# Designing a minibinder against a probable nicotinate-nucleotide adenylyltransferase

The site on this probable nicotinate-nucleotide adenylyltransferase from Pseudomonadota poses a mixed chemical problem. Aromatic and aliphatic side chains lie among acidic and basic ones, beside a strand whose backbone can take hydrogen bonds. A binder has to cover the greasy surface without stripping water from polar groups that it cannot satisfy.

Target sequence: MTAPIGILGGTFDPIHNGHLRIAQEALEQCDLAEVRFVPCGTPPHRPAPKADAKARWEMLRLALNGHPDFLVDVHEIFRTDPCYTVDTLAALRAELGMQQPLCLILGGDAFLQLHTWHEWKRLFELAHIVVLQRAGSPPLGNAVNDADAALQEEYRARLAPGANALHEVPDGRIFVADMPALEISSTDIRRRCAEDKSVRYLVPDVVANYINTNSLYRTC

Starting binder, 65 residues: MSELLKKMLENAKELFEKMGIDLEKYKVKITQLAENKISYNIGDEKTFTFAADPETGELLFARLS

Predicted starting complex, target first:
């Protein structure tokens, strides 16, 4: 059985150390073959990105340079139609075949809102879901008790006892991994840039330099 | 050359233009990995892999490795 491939979607406006830590923790805790970063051009449920597609692609390229197991898929970032995760996973399944395990990587907050995503139940037909829960947050199992009832049902039915389950079948499981809390968000980074504050240690230095050189996020 | 390959090469070219990559500045090797999959090795450093829907020629993914 081939090791699972991790999928980390996002706008990456900009990519930051929180994204990088989530990807690395998933890679290590789930024994993934690789993590594919899939930047979105047109997020369906969020405001339009502040940096254009070329800038977000460049920052991602700079951030990931030198990591042998992190790859960038650039197909979606230059599209003008909405990016739905179900469509991304369907395309990857078509590329990789029915037997390749896929893992959609999410933070705990995103998982708790999964029921609001376009065709969210179909996601389980295409991939596993791996949830990176931050230390200090309520255990995900407790937080799910207050979530949408359909999400609670899927969580209970699909929760895996260990990461080895992600290797045994191509899709359909939920695995929860804990990670150190990193309170880093693209929104806070953009605000700091607009306030002429440093983003050092929130993003890789090469990303911070790119932001400064290209005068990104000067207005929030 | 097949019609699918022609479409893949055209789509890849358009994507490189959107990424701001001027292929004329580099030594470029193009390899067909499968009927619907090609790679561009750029400057002996970076490899982009493109796969297409075999029926339509539309890109399914474009990946830097």
């Amino acid at each position: 059985m081939t090791a699972p491939i991790g999928i980390l979607g996002g706008t990456f406006d900009p990519i930051h150390n929180g994204h990088l830590r989530i990807a690395q923790e998933a890679l290590e805790q789930c024994d993934l073959a690789e993590v594919r970063f899939v930047p979105c051009g047109t997020p369906p449920h969020r405001p339009a990105p502040k940096a254009d597609a070329k800038a977000r692609w460049e920052m991602l390229r700079l951030a990931l340079n030198g990591h042998p197991d992190f790859l960038v898929d650039v197909h979606e970032i230059f599209r003008t139609d909405p990016c739905y995760t179900v469509d991304t996973l369907a395309a990857l399944r078509a590329e990789l075949g029915m037997q390749q395990p896929l893992c959609l990587i999410l933070g705990g907050d995103a998982f708790l809102q999964l029921h609001t995503w376009h065709e969210w139940k179909r996601l389980f037909e295409l991939a596993h879901i791996v949830v990176l829960q931050r230390a200090g947050s309520p255990p995900l199992g407790n937080a799910v008790n207050d979530a949408d009832a359909a999400l609670q049902e899927e969580y209970r039915a699909r929760l895996a006892p260990g990461a080895n389950a992600l290797h045994e079948v191509p899709d359909g499981r939920i695995f929860v991994a804990d990670m150190p809390a990193l309170e880093i968000s693209s929104t806070d980074i953009r605000r700091r840039c607009a306030e002429d504050k440093s983003v050092r240690y929130l993003v890789p230095d090469v990303v911070a330099n790119y932001i400064n050189t290209n005068s990104l996020y000067r207005t929030c | 050359m097949s019609e699918l390959l022609k479409k893949m090469l055209e789509n890849a070219k358009e994507l490189f233009e959107k990424m701001g990559i001027d292929l004329e500045k580099y030594k470029v090797k193009i390899t067909q990995l499968a009927e619907n999959k090609i790679s561009y090795n750029i400057g002996d450093e970076k490899t982009f892999t493109f796969a297409a829907d075999p029926e339509t020629g539309e890109l399914l993914f474009a990946r830097l490795s």

All structures and outcomes here are computed predictions, not measurements. In the starting model, the binder's first helix lies against target W57, V74 and F78, while its fourth strand pairs with the target backbone at V72 and V74. Each step makes one substitution in the working design, meaning the best design so far, and is judged against it.

## 1. L64->I

With L64->I, the predicted affinity of the binder stays about where it was. Leucine, on the fourth strand, rests against target R61 and makes a backbone hydrogen bond with target V72. Isoleucine gives up both and touches target W57 instead. The exchange appears roughly even, and the working design keeps leucine.

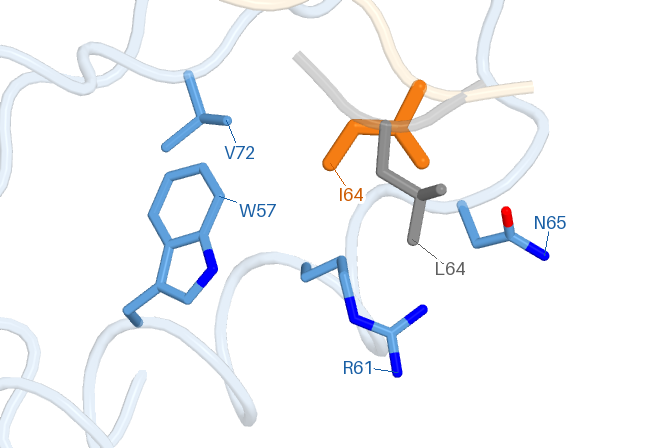
L64->I with the old binder laid onto the new pose, showing the old side chain in gray, the new one in orange, and target W57, R61, N65 and V72 in blue. Here and below, any dashes link polar atoms that lie close in one sampled model; the text goes by what most predictions agree on, which may be fewer bonds.

## 2. L59->E

L59->E is predicted to be affinity-reducing. This loop leucine has a backbone hydrogen bond to target H75, whereas the glutamate variant cannot be placed reliably on the target. A backbone contact does not explain why the side chain matters, though a charge at this spot may be costly to take out of water. Leucine stays.

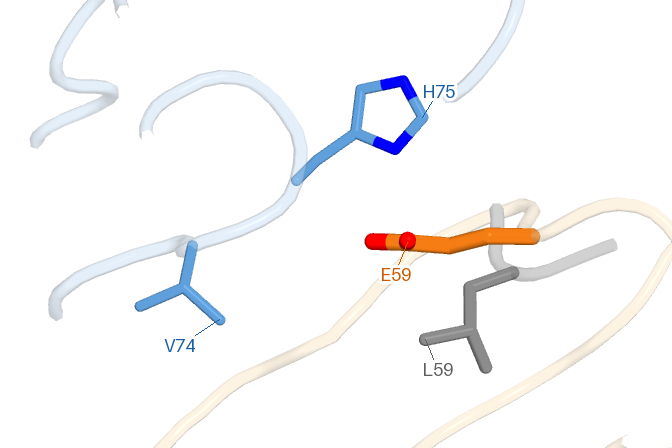
L59->E beside target V74 and H75.

## 3. F61->Y

F61->Y gives no clear change in predicted binding. Phenylalanine, on the fourth strand, lies against target E95. Tyrosine keeps that contact and also reaches target R36 and D73, but binder L59 loses its hydrogen bond to target H75. The gains and the loss may cancel, and the substitution is not kept.

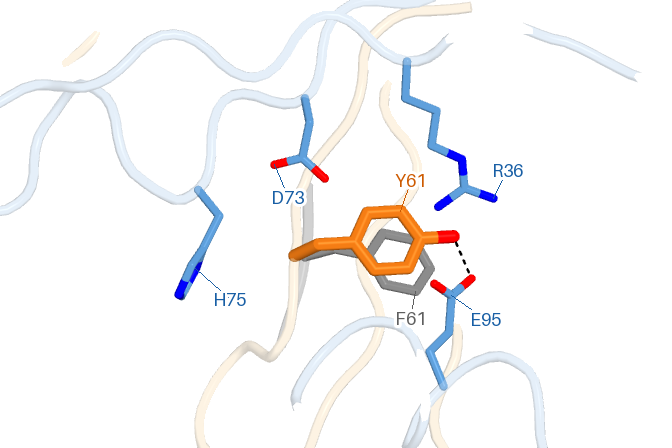
F61->Y among target R36, D73, H75 and E95.

## 4. M19->R

For modelled binding to the target, M19->R is detrimental. Methionine extends from the first helix into the hydrophobic patch formed by target W57, V74 and F78. With arginine, no dependable binding arrangement emerges, plausibly because the patch offers a buried positive group too little compensation. Methionine is retained.

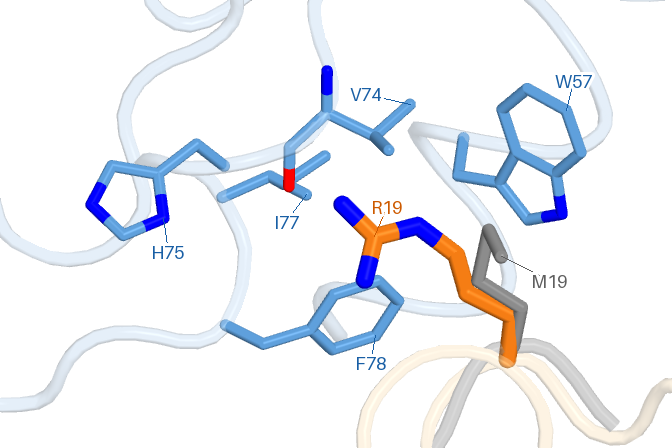
M19->R laid onto the earlier design's pose, with target W57, V74, H75, I77 and F78.

## 5. L15->R

The L15->R variant is expected to bind less strongly than the working design. Leucine, a helical turn from binder M19, sits against target F78, and the arginine variant has no well-defined position on the target. As in the previous step, the likely fault is putting a charge where a nonpolar side chain covers a nonpolar surface. Leucine remains.

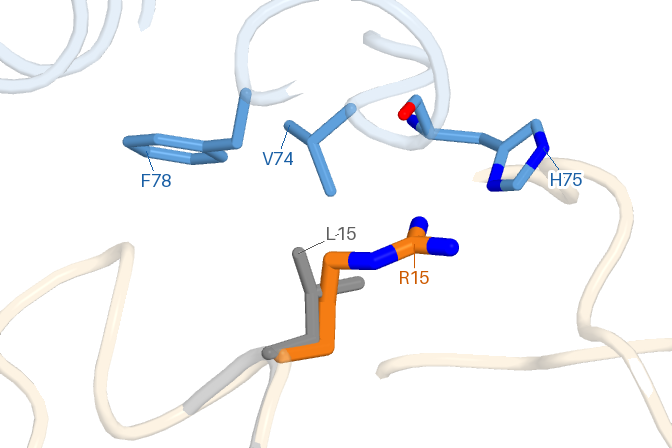
L15->R laid onto the earlier design's pose, with target V74, H75 and F78.

## 6. L64->Y

With L64->Y, the predicted affinity rises. Tyrosine preserves leucine's contact with target R61 and its backbone hydrogen bond with target V72, and adds packing against target W57 and V72. Next to it, binder R63 now touches target D73, and binder S65 touches target L71.

The broad ring seems to span a surface that leucine and isoleucine each cover only in part. Flat rings generally sit well against both tryptophan and arginine. Y64 enters the working design.

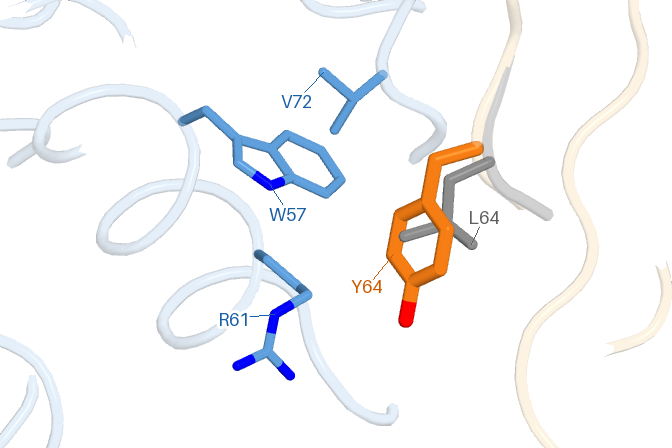
L64->Y beside target W57, R61 and V72.

## 7. R63->K

R63->K is predicted to be about affinity-neutral. Arginine, on the fourth strand, lies against target R36, L71 and D73 and forms salt bridges with target D73 and E95. Lysine loses these contacts while remaining, like arginine, near the positive charge of target R36.

Elsewhere, binder E58 gains a salt bridge with target R79, and the backbone hydrogen bond to target H75 passes from binder L59 to L60. These adjustments may offset the losses, so arginine's salt bridges do not look indispensable. The working design keeps R63.

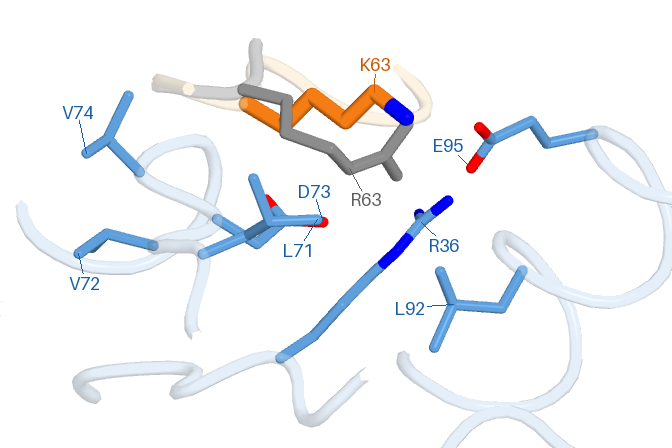
R63->K with target residues including R36, L71, D73 and E95.

## 8. Y64->F

Y64->F brings little or no change in computed binding. Phenylalanine covers target W57, R61 and V72 as tyrosine does, but the binder shifts, and this residue's backbone hydrogen bond moves from target V72 to G66. Binder F48 gains contact with target R61, and binder L60 pairs with target V74 and touches target E95. Binder L59 and F61 lose their contacts with target H75 and E95, respectively.

The result suggests that the ring matters more than the hydroxyl, although the shift blurs the comparison. Tyrosine stays.

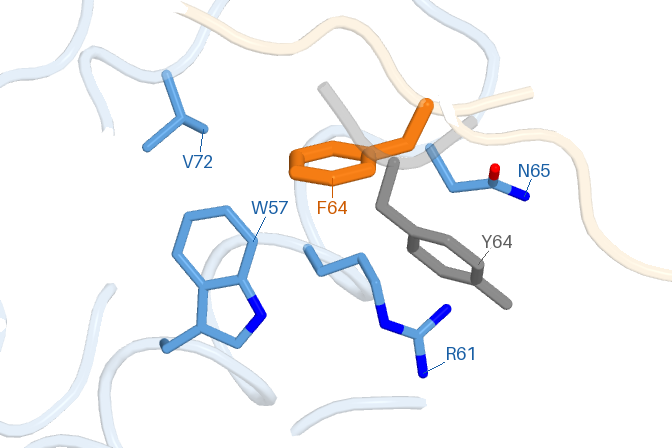
Y64->F with the old binder laid onto the new pose, beside target W57, R61, N65 and V72.

## 9. R63->E

For predicted binding, R63->E is severely detrimental. Arginine bridges to target D73 and E95, while the glutamate variant yields no trustworthy complex. A negative charge might seem to suit the nearby target R36, but it would also face those acidic residues. Since lysine is tolerated without the salt bridges, repulsion is a likelier cause than their loss alone. The substitution is dropped.

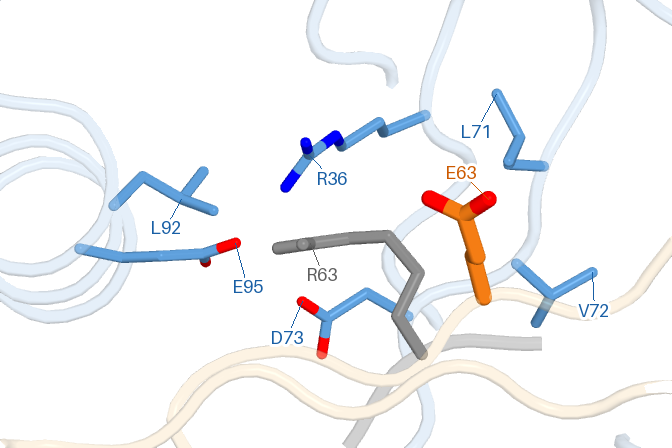
R63->E with target R36, L71, V72, D73, L92 and E95.

## 10. M19->Y

The M19->Y variant is predicted to bind far less strongly than the working design. Methionine at this stage touches target W57 and F78, and with tyrosine the binder's placement becomes uncertain. An aromatic patch need not welcome another ring: the space may fit a slim, flexible, nonpolar chain better than either bulky tyrosine or charged arginine. Methionine is again retained.

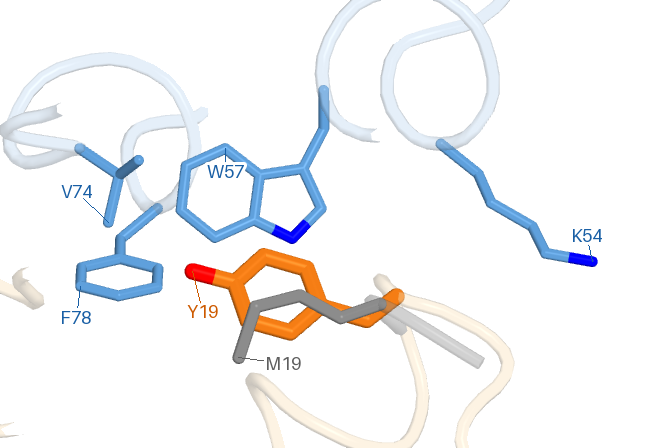
M19->Y beside target K54, W57, V74 and F78.

## 11. F61->T

F61->T makes a much better binder in the prediction. Where phenylalanine only leans on target E95, threonine hydrogen-bonds to it and nestles against both target L92 and E95. Binder M19 regains target V74, binder A51 meets target E95, and binder L60 gains a backbone hydrogen bond to target H75. Packing is lost between binder L59 and target H75, and between binder R63 and target D73.

Threonine favors strands and holds its hydroxyl close to the backbone. Tyrosine's hydroxyl brings no net gain here, so the benefit probably lies in a short side chain that places a donor well and lets its neighbors settle. T61 joins Y64 in the working design.

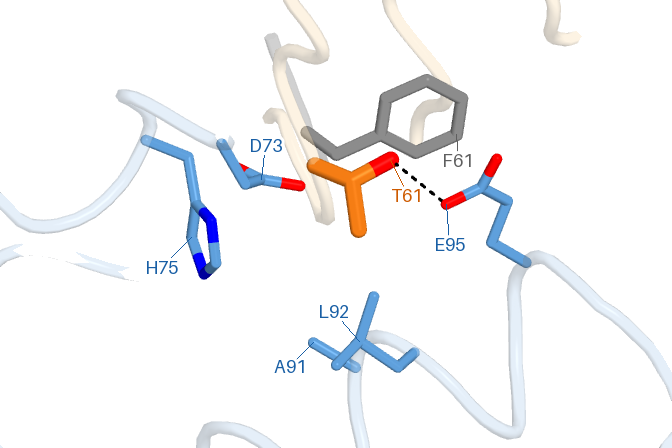
F61->T among target D73, H75, A91, L92 and E95.

## 12. A51->F

A51->F is predicted to be affinity-enhancing. Alanine, on the third strand, reaches only target E95, while phenylalanine covers target A94 as well. Contact with target A91 passes from binder L60 to T61. The larger side chain probably buries more of this target helix, where the alanine methyl and the glutamate's methylenes offer nonpolar surface. F51 is carried forward.

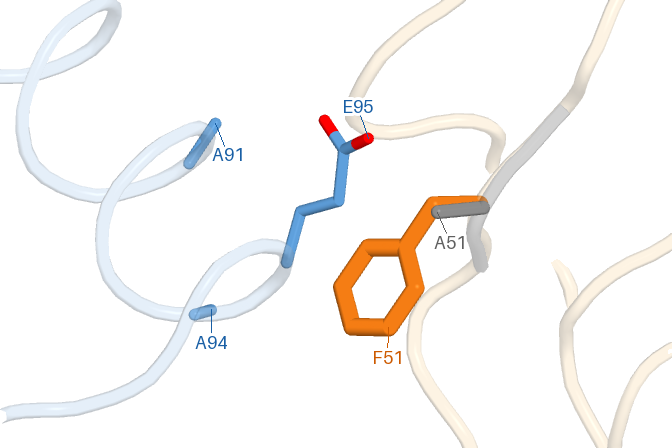
A51->F beside target A91, A94 and E95.

## 13. E24->S

With E24->S, the modelled affinity is essentially unchanged. Neither glutamate nor serine at this loop position makes a lasting contact with the target, which is consistent with its charge mattering little. Glutamate stays.

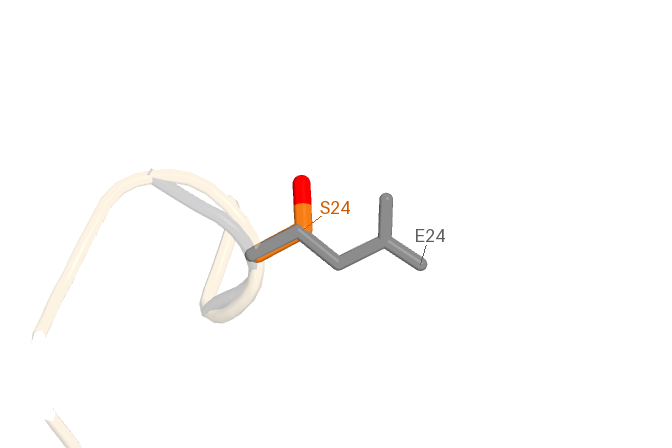
E24->S, with no target residue close enough to be drawn.

## 14. K29->E

K29->E is computed to be about affinity-neutral. This position on the first strand does not consistently touch the target with either side chain. Unlike the charge reversal at binder position 63, this one appears too remote to disturb the interface. Lysine stays.

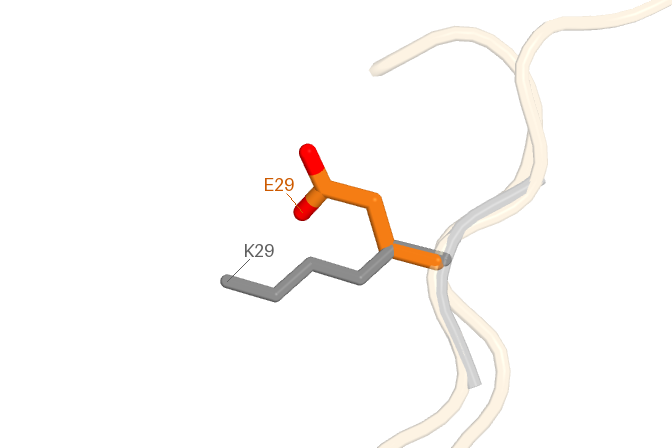
K29->E, with no target residue near enough to appear.

## 15. L60->G

L60->G makes a much worse binder in the prediction. Leucine, on the fourth strand, has a backbone hydrogen bond to target H75. Glycine pairs with the backbone of target V74 instead, and binder R63 loses its packing against target R36. These modest changes do not account for so large a drop. Glycine is flexible and a poor strand former, so it may loosen the segment that pairs with the target. Leucine is kept.

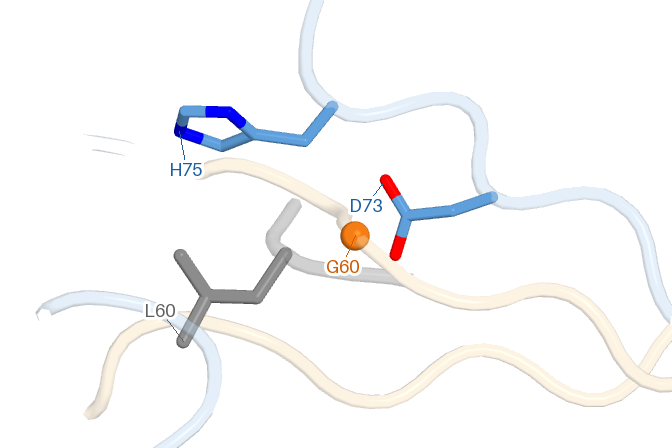
L60->G with the old binder laid onto the new pose, beside target D73 and H75.

## The resulting design

The best design carries L64->Y, F61->T and A51->F. It is predicted to bind far better than the starting binder, and its interface is modelled with confidence.

Final sequence: MSELLKKMLENAKELFEKMGIDLEKYKVKITQLAENKISYNIGDEKTFTFFADPETGELLTARYS

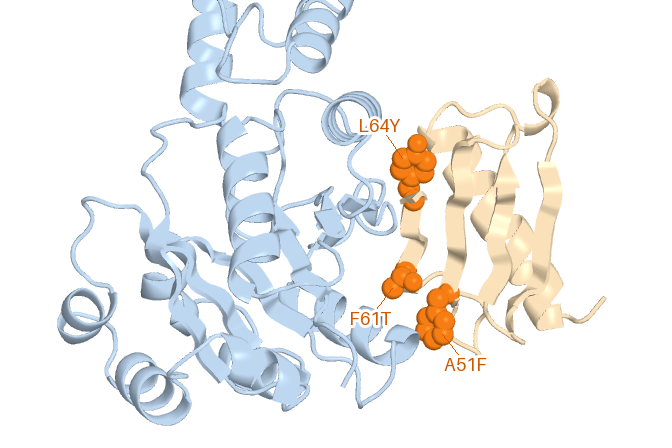
The whole final complex, with the target in pale blue, the binder in pale orange and the side chains that differ from the start as orange spheres.

## What this target wants from a binder

The predictions favor a binder strand that hydrogen-bonds along target V72 to H75, here through binder L60, A62 and Y64 and the adjoining loop residue L59. Binder position 64 does best with an aromatic ring across target W57, R61 and V72. Position 61 prefers threonine, a small hydrogen-bond donor to target E95, over either ring tried. With that threonine present, phenylalanine at binder position 51 usefully covers target A94 and E95.

The hydrophobic patch of target W57, V74 and F78 is covered by binder L15, K18, M19 and F48, and the predictions favor keeping positions 15 and 19 nonpolar. Binder position 63 accepts arginine or lysine. The models disfavor arginine at binder positions 15 and 19, tyrosine at 19, glutamate at 59 and 63, and glycine at 60. The substitutions tried away from the interface, at binder positions 24 and 29, offer no predicted gain.